# Minibinder design against the ribosomal processing protease Prp

The target, ribosomal processing cysteine protease Prp from Acholeplasmataceae (possibly one domain of the protein): MIKYQVLKKNDSITHVSVNGHALYDRSGKDIVCASVSTAIIVTVNALEALGQNQTIDFVIEEGNFKLDVKNSNDIVNGLLNNLEYTLDELKKQYPKYIKNQKER

The starting design, an 84-residue minibinder: SKSEEELLREAKIAQKAAVAAAAGGDMEEQVRRVMEEARRYGVSLESVVRELERTLRQLERRGIHPRAREELRELIEELKKEMS

In silico complex, binder last:
Amino acid sequence: MIKYQVLKKNDSITHVSVNGHALYDRSGKDIVCASVSTAIIVTVNALEALGQNQTIDFVIEEGNFKLDVKNSNDIVNGLLNNLEYTLDELKKQYPKYIKNQKER
Amino acid sequence: SKSEEELLREAKIAQKAAVAAAAGGDMEEQVRRVMEEARRYGVSLESVVRELERTLRQLERRGIHPRAREELRELIEELKKEMS
């Protein structure tokens, strides 16, 4: 079971977490974990490429991702809203494997 | 240099393509979708490929998701054919 949570303040995302996914799945058999891991990695890569190293903090560990927003801006919100949308779409495709842990 | 909005569009198209490739499926349809979205939103195919290559390198460095890496590599190769 993959669980994700998006916390917001005034319609801006302040925290994203994803747990129970195998970011380091080496078998290649779990396409759900691969899709979730790829979405996380692309989002973090984009945040870094767009100069957001000082506005966010994140940790990627085996089966655990956490990101906290220190200073919100349109770039950070745009990319994190896109990540939330992507996770919501993956949940629609894999409802038995992905659950949204909405709002605290 | 590109506006922040253009850079966000590029990143979003690349993310959608990478996630779809990681899940597998019809490569011809994936290529068609990327090309249509890039054209529709005025994003260069080169920019999308660059982001996909960055994603592939990260998966390779971490040694994870070998099937997703293979699918992403194929998508990149097919998109490069459309660029020439």

The site lies mainly on two helical stretches of the target, roughly Ile31 to Leu50 and Asp74 to Gln93, with a loop around Ala22 to Gly28 at one edge. The binder's first helix touches both stretches, from target Ile75 and Leu50 at one end to Ala34 and Leu90 at the other. Its third helix lies against target Ile41, Val42 and Asn45, and the loop leading into its fourth helix reaches target Cys33, Ala34 and Ser37.

All structures and binding effects described here are computed, and none comes from an experiment. Each mutant is built from and compared with the template, meaning the best design so far. Swaps always refer to binder residues.

## The binder's loop and the start of its first helix

The H65F swap is computed to be unfavorable. In the template, loop residue His65 rests against target Cys33, Ala34 and Ser37 and hydrogen-bonds to Ser37. Phenylalanine keeps a flat ring but has no nitrogen to make that bond, which may account for the loss. The model cannot place this mutant with confidence, so its new contacts are unknown.

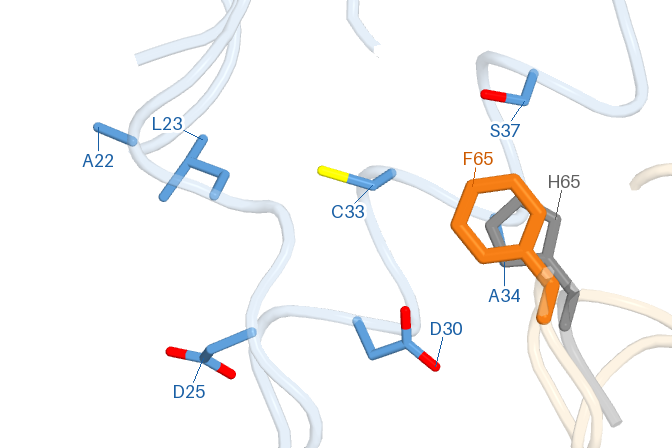
The H65F swap near target Cys33, Ala34 and Ser37, with the old side chain in gray, the new one in orange and target residues in blue. These views use one predicted model apiece and draw its polar contacts as dashes; a bond that most other predictions lack is treated as absent in the text.

With L8W, predicted affinity decreases. Leu8, in the first helix, sits against target Ile75 and Leu79. Tryptophan keeps Leu79 and reaches Gly78 but gives up Ile75, and farther along the helix binder Val19 loses target Thr38. The broad, rigid ring probably fits this hydrophobic patch less well than leucine does.

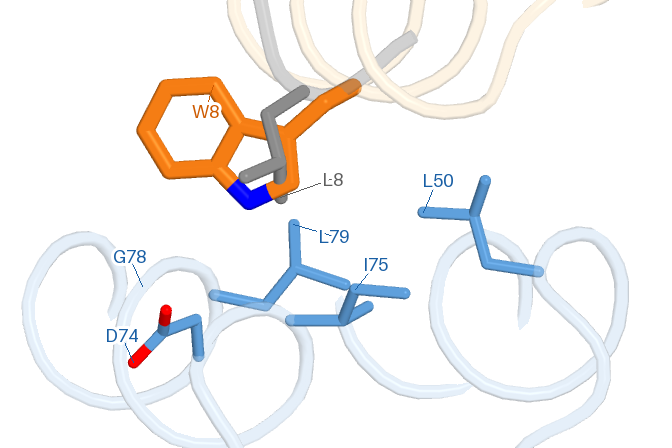
The L8W swap beside target Ile75, Gly78 and Leu79.

G63R leaves predicted binding essentially unchanged. Neither the glycine nor the arginine at this loop position makes a lasting contact with the target, so the added charge appears to have no partner. The starting design remains the template.

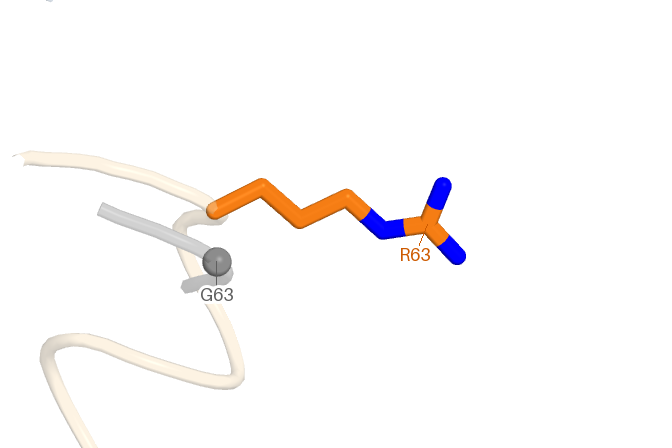
The G63R swap, with no target residue near enough to be drawn.

## Around target Thr38 and Ser37

Together, V19K and A23S give a large predicted loss. Val19, in the first helix, nestles among target Thr38, Ala39, Thr86 and Leu90, while binder Ala23 only grazes target Ile31, Ser35 and Tyr94. No reliable binding arrangement emerges for the mutant. Putting a long, charged lysine into the largely nonpolar space around Val19 is a plausible cause, but the effect of the serine cannot be separated from it.

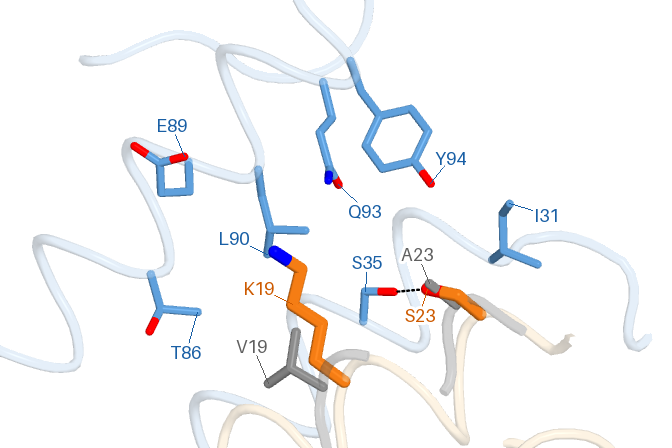
The V19K and A23S swaps, with target Ile31, Ser35, Thr86, Leu90 and Tyr94.

The mutant combining R54A and H65L is less likely to bind, by the model. Arg54, in the third helix, lies against target Asn45 and hydrogen-bonds to its backbone, whereas alanine hardly reaches it. Leucine at 65 keeps only target Ala34, losing Cys33 and the bond to Ser37. Binder Val19 also trades target Thr86 for Ser35. Each swap removes a polar interaction, so either or both could be responsible.

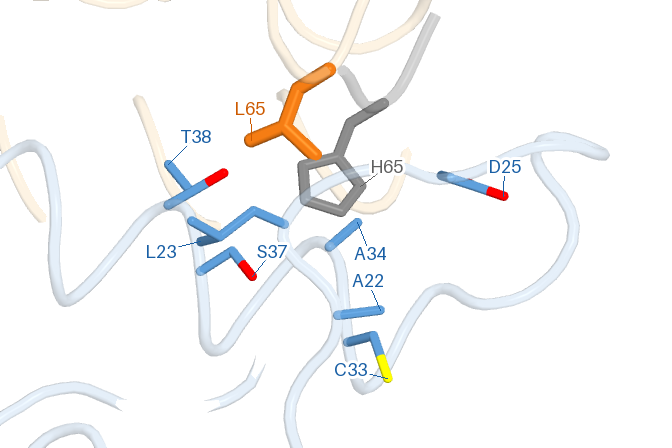
The H65L swap near target Cys33, Ala34 and Ser37.

Predicted affinity decreases sharply with A18R. Ala18, in the first helix, faces target Thr38 and Val42 and touches them only lightly. The arginine mutant has no dependable modelled pose. A likely reading is that the helices pass too closely here to admit a long, charged side chain, so light contact need not mean spare room.

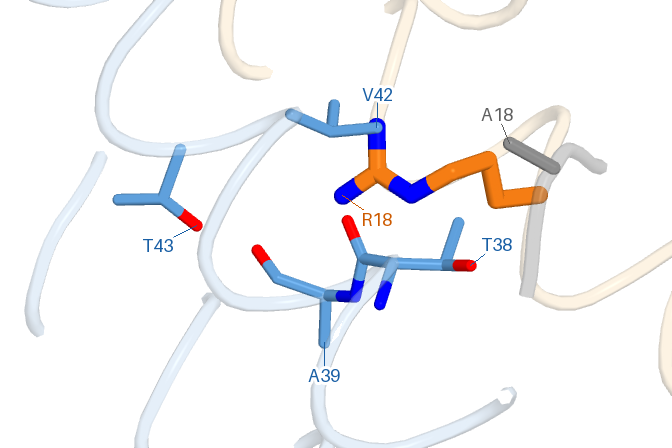
The A18R swap, overlaid on the earlier design's pose, beside target Thr38 and Val42.

## The first helix, from target Val42 to Tyr94

Q15N brings a predicted gain. Gln15 lies against target Val42 and hydrogen-bonds to Thr43, Asn82 and the backbone of Ala39. Asparagine, one methylene shorter, keeps the Val42 contact but none of those bonds. The contacts alone do not explain the improvement, though a shorter side chain may let the helix settle more comfortably. This mutant becomes the template.

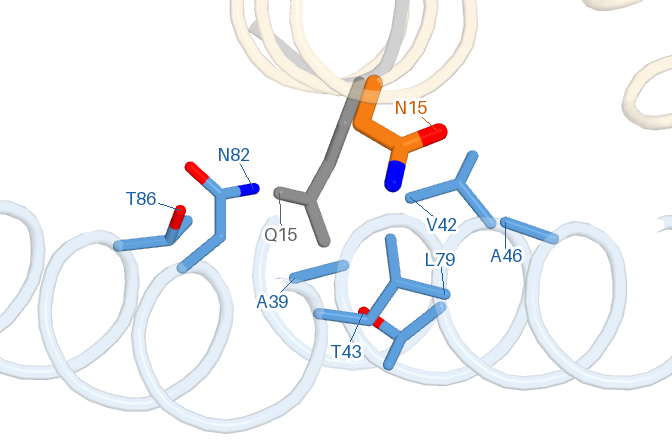
The Q15N swap among target Ala39, Val42, Thr43 and Asn82.

A23L is computed to be favorable. Where alanine only brushes target Ile31, Ser35 and Tyr94, leucine makes firm contact with Ser35, Leu90 and Tyr94. The neighboring binder Ala22 also gains target Ser35. Leucine seems to fill a partly empty, mostly hydrophobic recess, and the template now carries both Q15N and A23L.

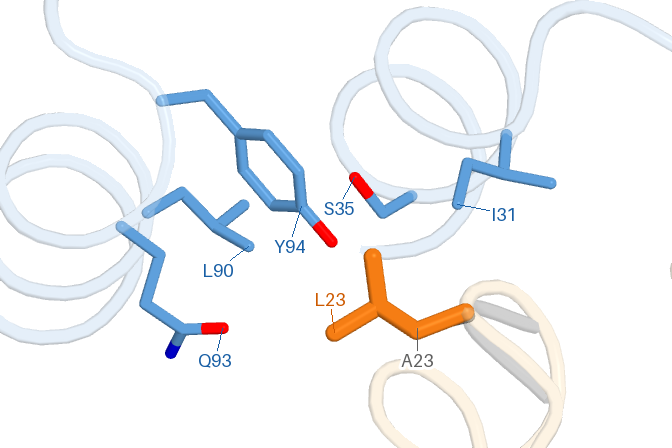
The A23L swap beside target Ser35, Leu90 and Tyr94.

The A22I mutant is much less likely to bind, by the model. Binder Ala22 sits against target Ala34 and Ser35, and isoleucine keeps both while adding Thr38. Elsewhere, binder Asn15 gains a hydrogen bond to target Thr86 and binder Leu59 meets target Ile41. However, binder Val19 loses target Thr38 and Ala39, and binder Leu8 loses target Ile75. The branched side chain may act as a wedge, improving its own contacts while shifting the rest of the helix.

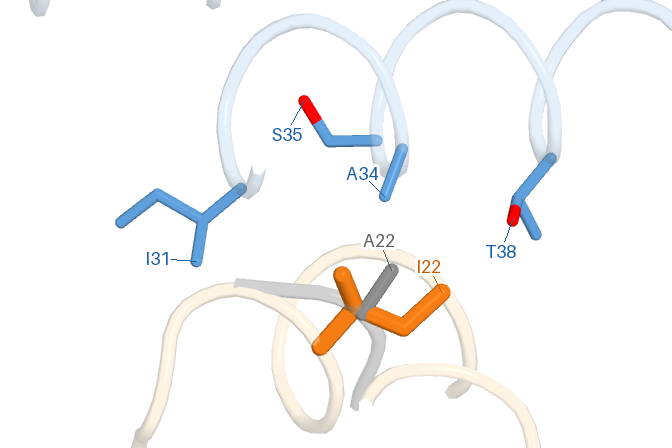
The A22I swap against target Ala34, Ser35 and Thr38.

Pairing K12W with L23Y is computed to be strongly unfavorable. Lys12, in the first helix, contacts target Asn82, and tryptophan keeps that contact while lying against Gly78 and hydrogen-bonding to its backbone. Tyrosine at 23 stays against target Tyr94 and bonds to it and to Gln93, but gives up leucine's contacts with Ser35 and Leu90. Binder Val19 also loses target Leu90, and binder Ala22 loses target Ala34 and Ser35. The new hydrogen bonds apparently do not make up for the lost close packing, although neither swap can be blamed individually.

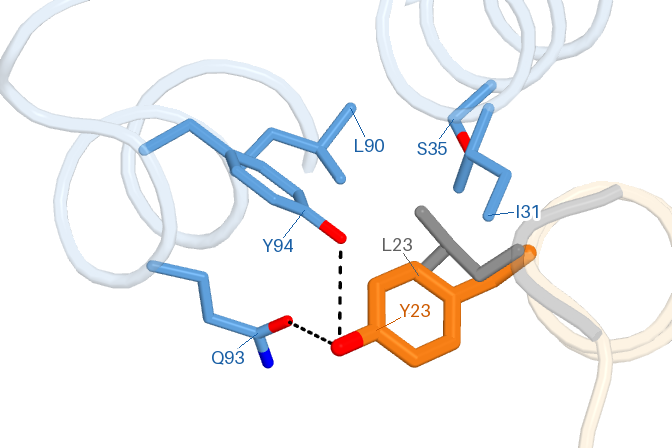
The L23Y swap, with target Ser35, Leu90, Gln93 and Tyr94.

## The third helix and the adjoining loop

On the present template, H65F produces a large predicted loss. Here His65 contacts target Cys33, Ala34 and Ser37, hydrogen-bonds to Ser37, and makes a backbone-to-backbone bond with target Asp25. Phenylalanine lies against target Leu23, Ala34 and Ser37, but neither bond survives. Binder Pro66 loses target Gly28 and binder Ala22 loses target Ala34, while binder Lys12 gains target Gly78 and binder Asn15 bonds to the backbone of target Val42. As with the earlier phenylalanine and leucine mutants, the result suggests that a purely hydrophobic side chain cannot anchor this loop as histidine does.

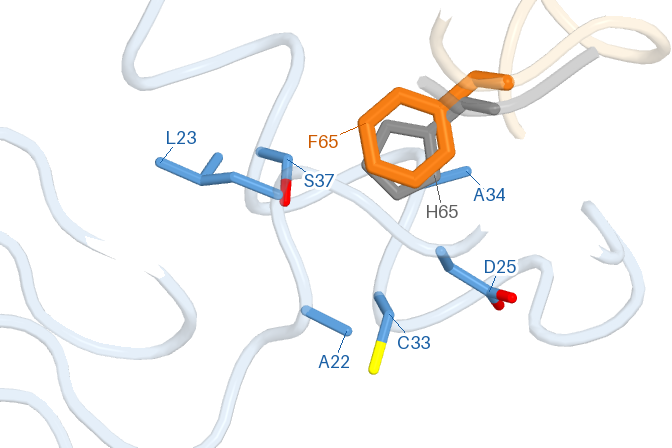
The H65F swap among target Leu23, Asp25, Ala34 and Ser37.

Predicted affinity decreases greatly when K12E and R62L are made together. Glutamate at 12 reverses the charge but keeps lysine's contact with target Asn82. Arg62, at the end of the third helix, reaches Ile60 on a target strand, whereas leucine just skims target Ile41. In the loop region, binder Ile64 and Pro66 lose target Tyr24 and Gly28, respectively. Binder Gln58 gains a hydrogen bond to target Asn45 and binder Leu59 gains target Ile41, yet these do not rescue the mutant. Loosening of the loop may contribute, but so may the charge reversal.

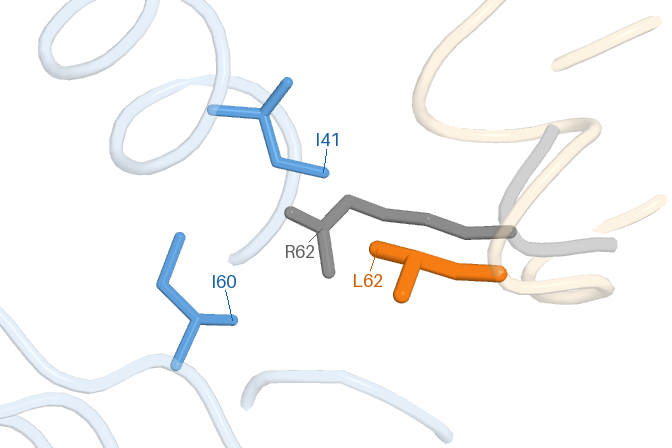
The R62L swap near target Ile41 and Ile60.

Q58V is computed to be about neutral. Glutamine and valine at this third-helix position both rest on target Ile41, suggesting that either a polar or a nonpolar side chain can supply that contact. The template keeps Gln58.

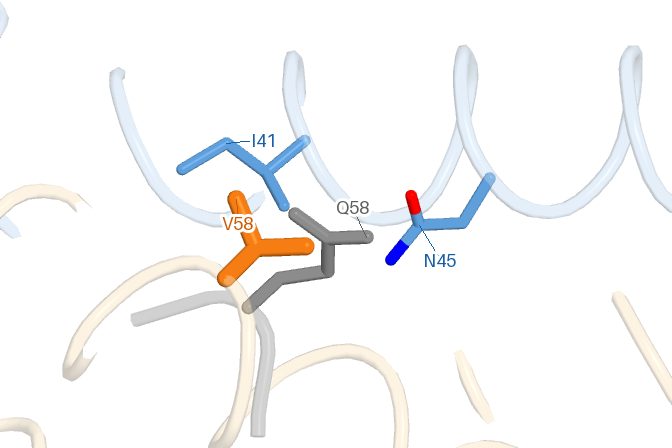
The Q58V swap beside target Ile41 and Asn45.

For P66Y, the outcome is a predicted loss. Pro66, at the start of the fourth helix, sits against target Gly28, which tyrosine scarcely touches despite its size. Binder Ile64 loses target Tyr24, although binder Lys12 gains target Gly78 and binder Gln58 bonds to target Asn45. Proline restricts the backbone and suits the start of a helix, so it may help hold the preceding loop in shape.

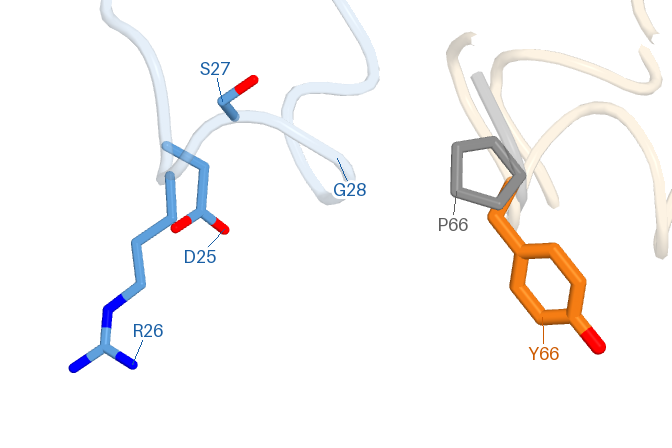
The P66Y swap beside the target loop from Asp25 to Gly28.

R62W is computed to be unfavorable. Tryptophan keeps arginine's contact with target Ile60 and adds Ile41, which binder Leu59 now touches too. Against that, binder Val19 loses target Thr38, and binder Ile64 and Pro66 come away from target Tyr24 and Gly28. The same loop contacts disappear in the mutant containing R62L, which hints that arginine supports the loop's placement better than these hydrophobic replacements.

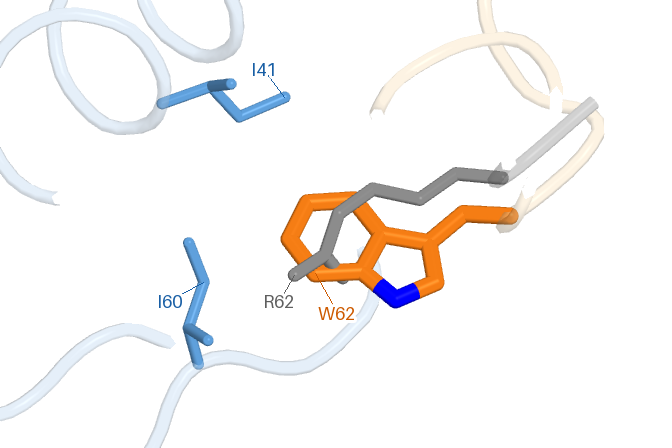
The R62W swap against target Ile41 and Ile60.

With E4D and Q58D together, predicted affinity increases. Aspartate at 4, near the start of the first helix, keeps glutamate's contact with target Ile75. Aspartate at 58 retains target Ile41 and also lies against Asn45, hydrogen-bonding to it. A short carboxylate is a reasonable partner for that amide, but Gln58 also bonds to Asn45 in two less favorable mutants, so such a bond is no guarantee of a gain. Neither swap is tested alone, and both are carried forward.

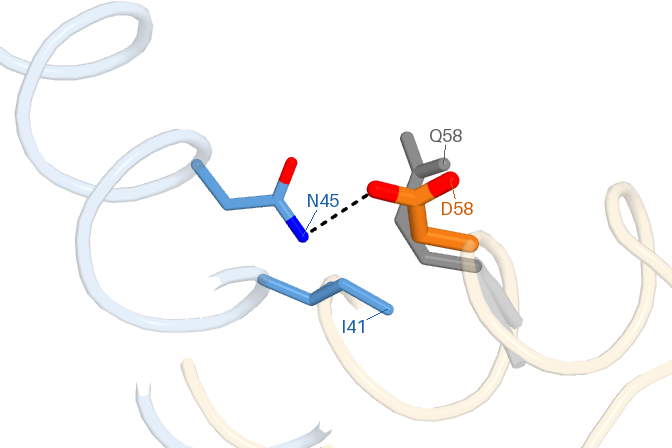
The Q58D swap beside target Ile41 and Asn45.

## The resulting design and the target's preferences

The best design overall carries E4D, Q15N, A23L and Q58D. It shows a large predicted gain over the starting design, and its interface is modelled with confidence.

Its sequence is: SKSDEELLREAKIANKAAVAAALGGDMEEQVRRVMEEARRYGVSLESVVRELERTLRDLERRGIHPRAREELRELIEELKKEMS

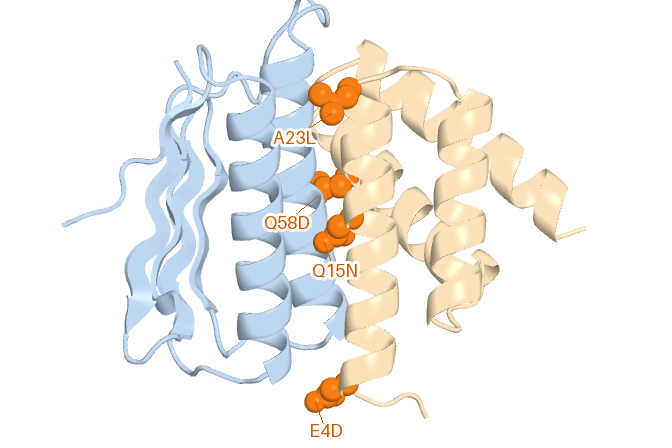
The whole final complex, with the target in pale blue, the binder in pale orange and side chains that differ from the start as orange spheres.

The predictions favor a first helix with closely fitted side chains. Binder Leu8 covers target Ile75, Gly78 and Leu79, and Val19 sits among target Thr38, Ala39, Thr86 and Leu90. Leucine at 23 fills the recess by target Ile31, Ser35, Leu90 and Tyr94, and asparagine is preferred to glutamine at 15, over target Val42. Positions 18 and 22 appear to need a small residue such as alanine. Binder Leu7, against target Leu50, and Thr55, against target Val42, also contribute contacts but are never varied.

In and around the binder's loop, the model favors histidine at 65, which hydrogen-bonds to target Ser37 and, in the final complex, to the backbone of target Ala22 and Leu23. It also favors keeping Arg62 against target Ile60 and Pro66 against target Gly28. Position 58 accepts varied chemistry over target Ile41, with aspartate favored in combination with E4D, and position 63 tolerates arginine without benefit.

The predictions argue against large aromatics at 8, 62 and 66, extra bulk at 18 or 22, and nonpolar replacements for His65. Lysine at 19, tyrosine at 23 and tryptophan or glutamate at 12 are also suspect, though each appears only in a double mutant. Across this site, the model tends to reward filling a gap while preserving the surrounding fit, and to penalize a new contact that displaces the first helix or the loop.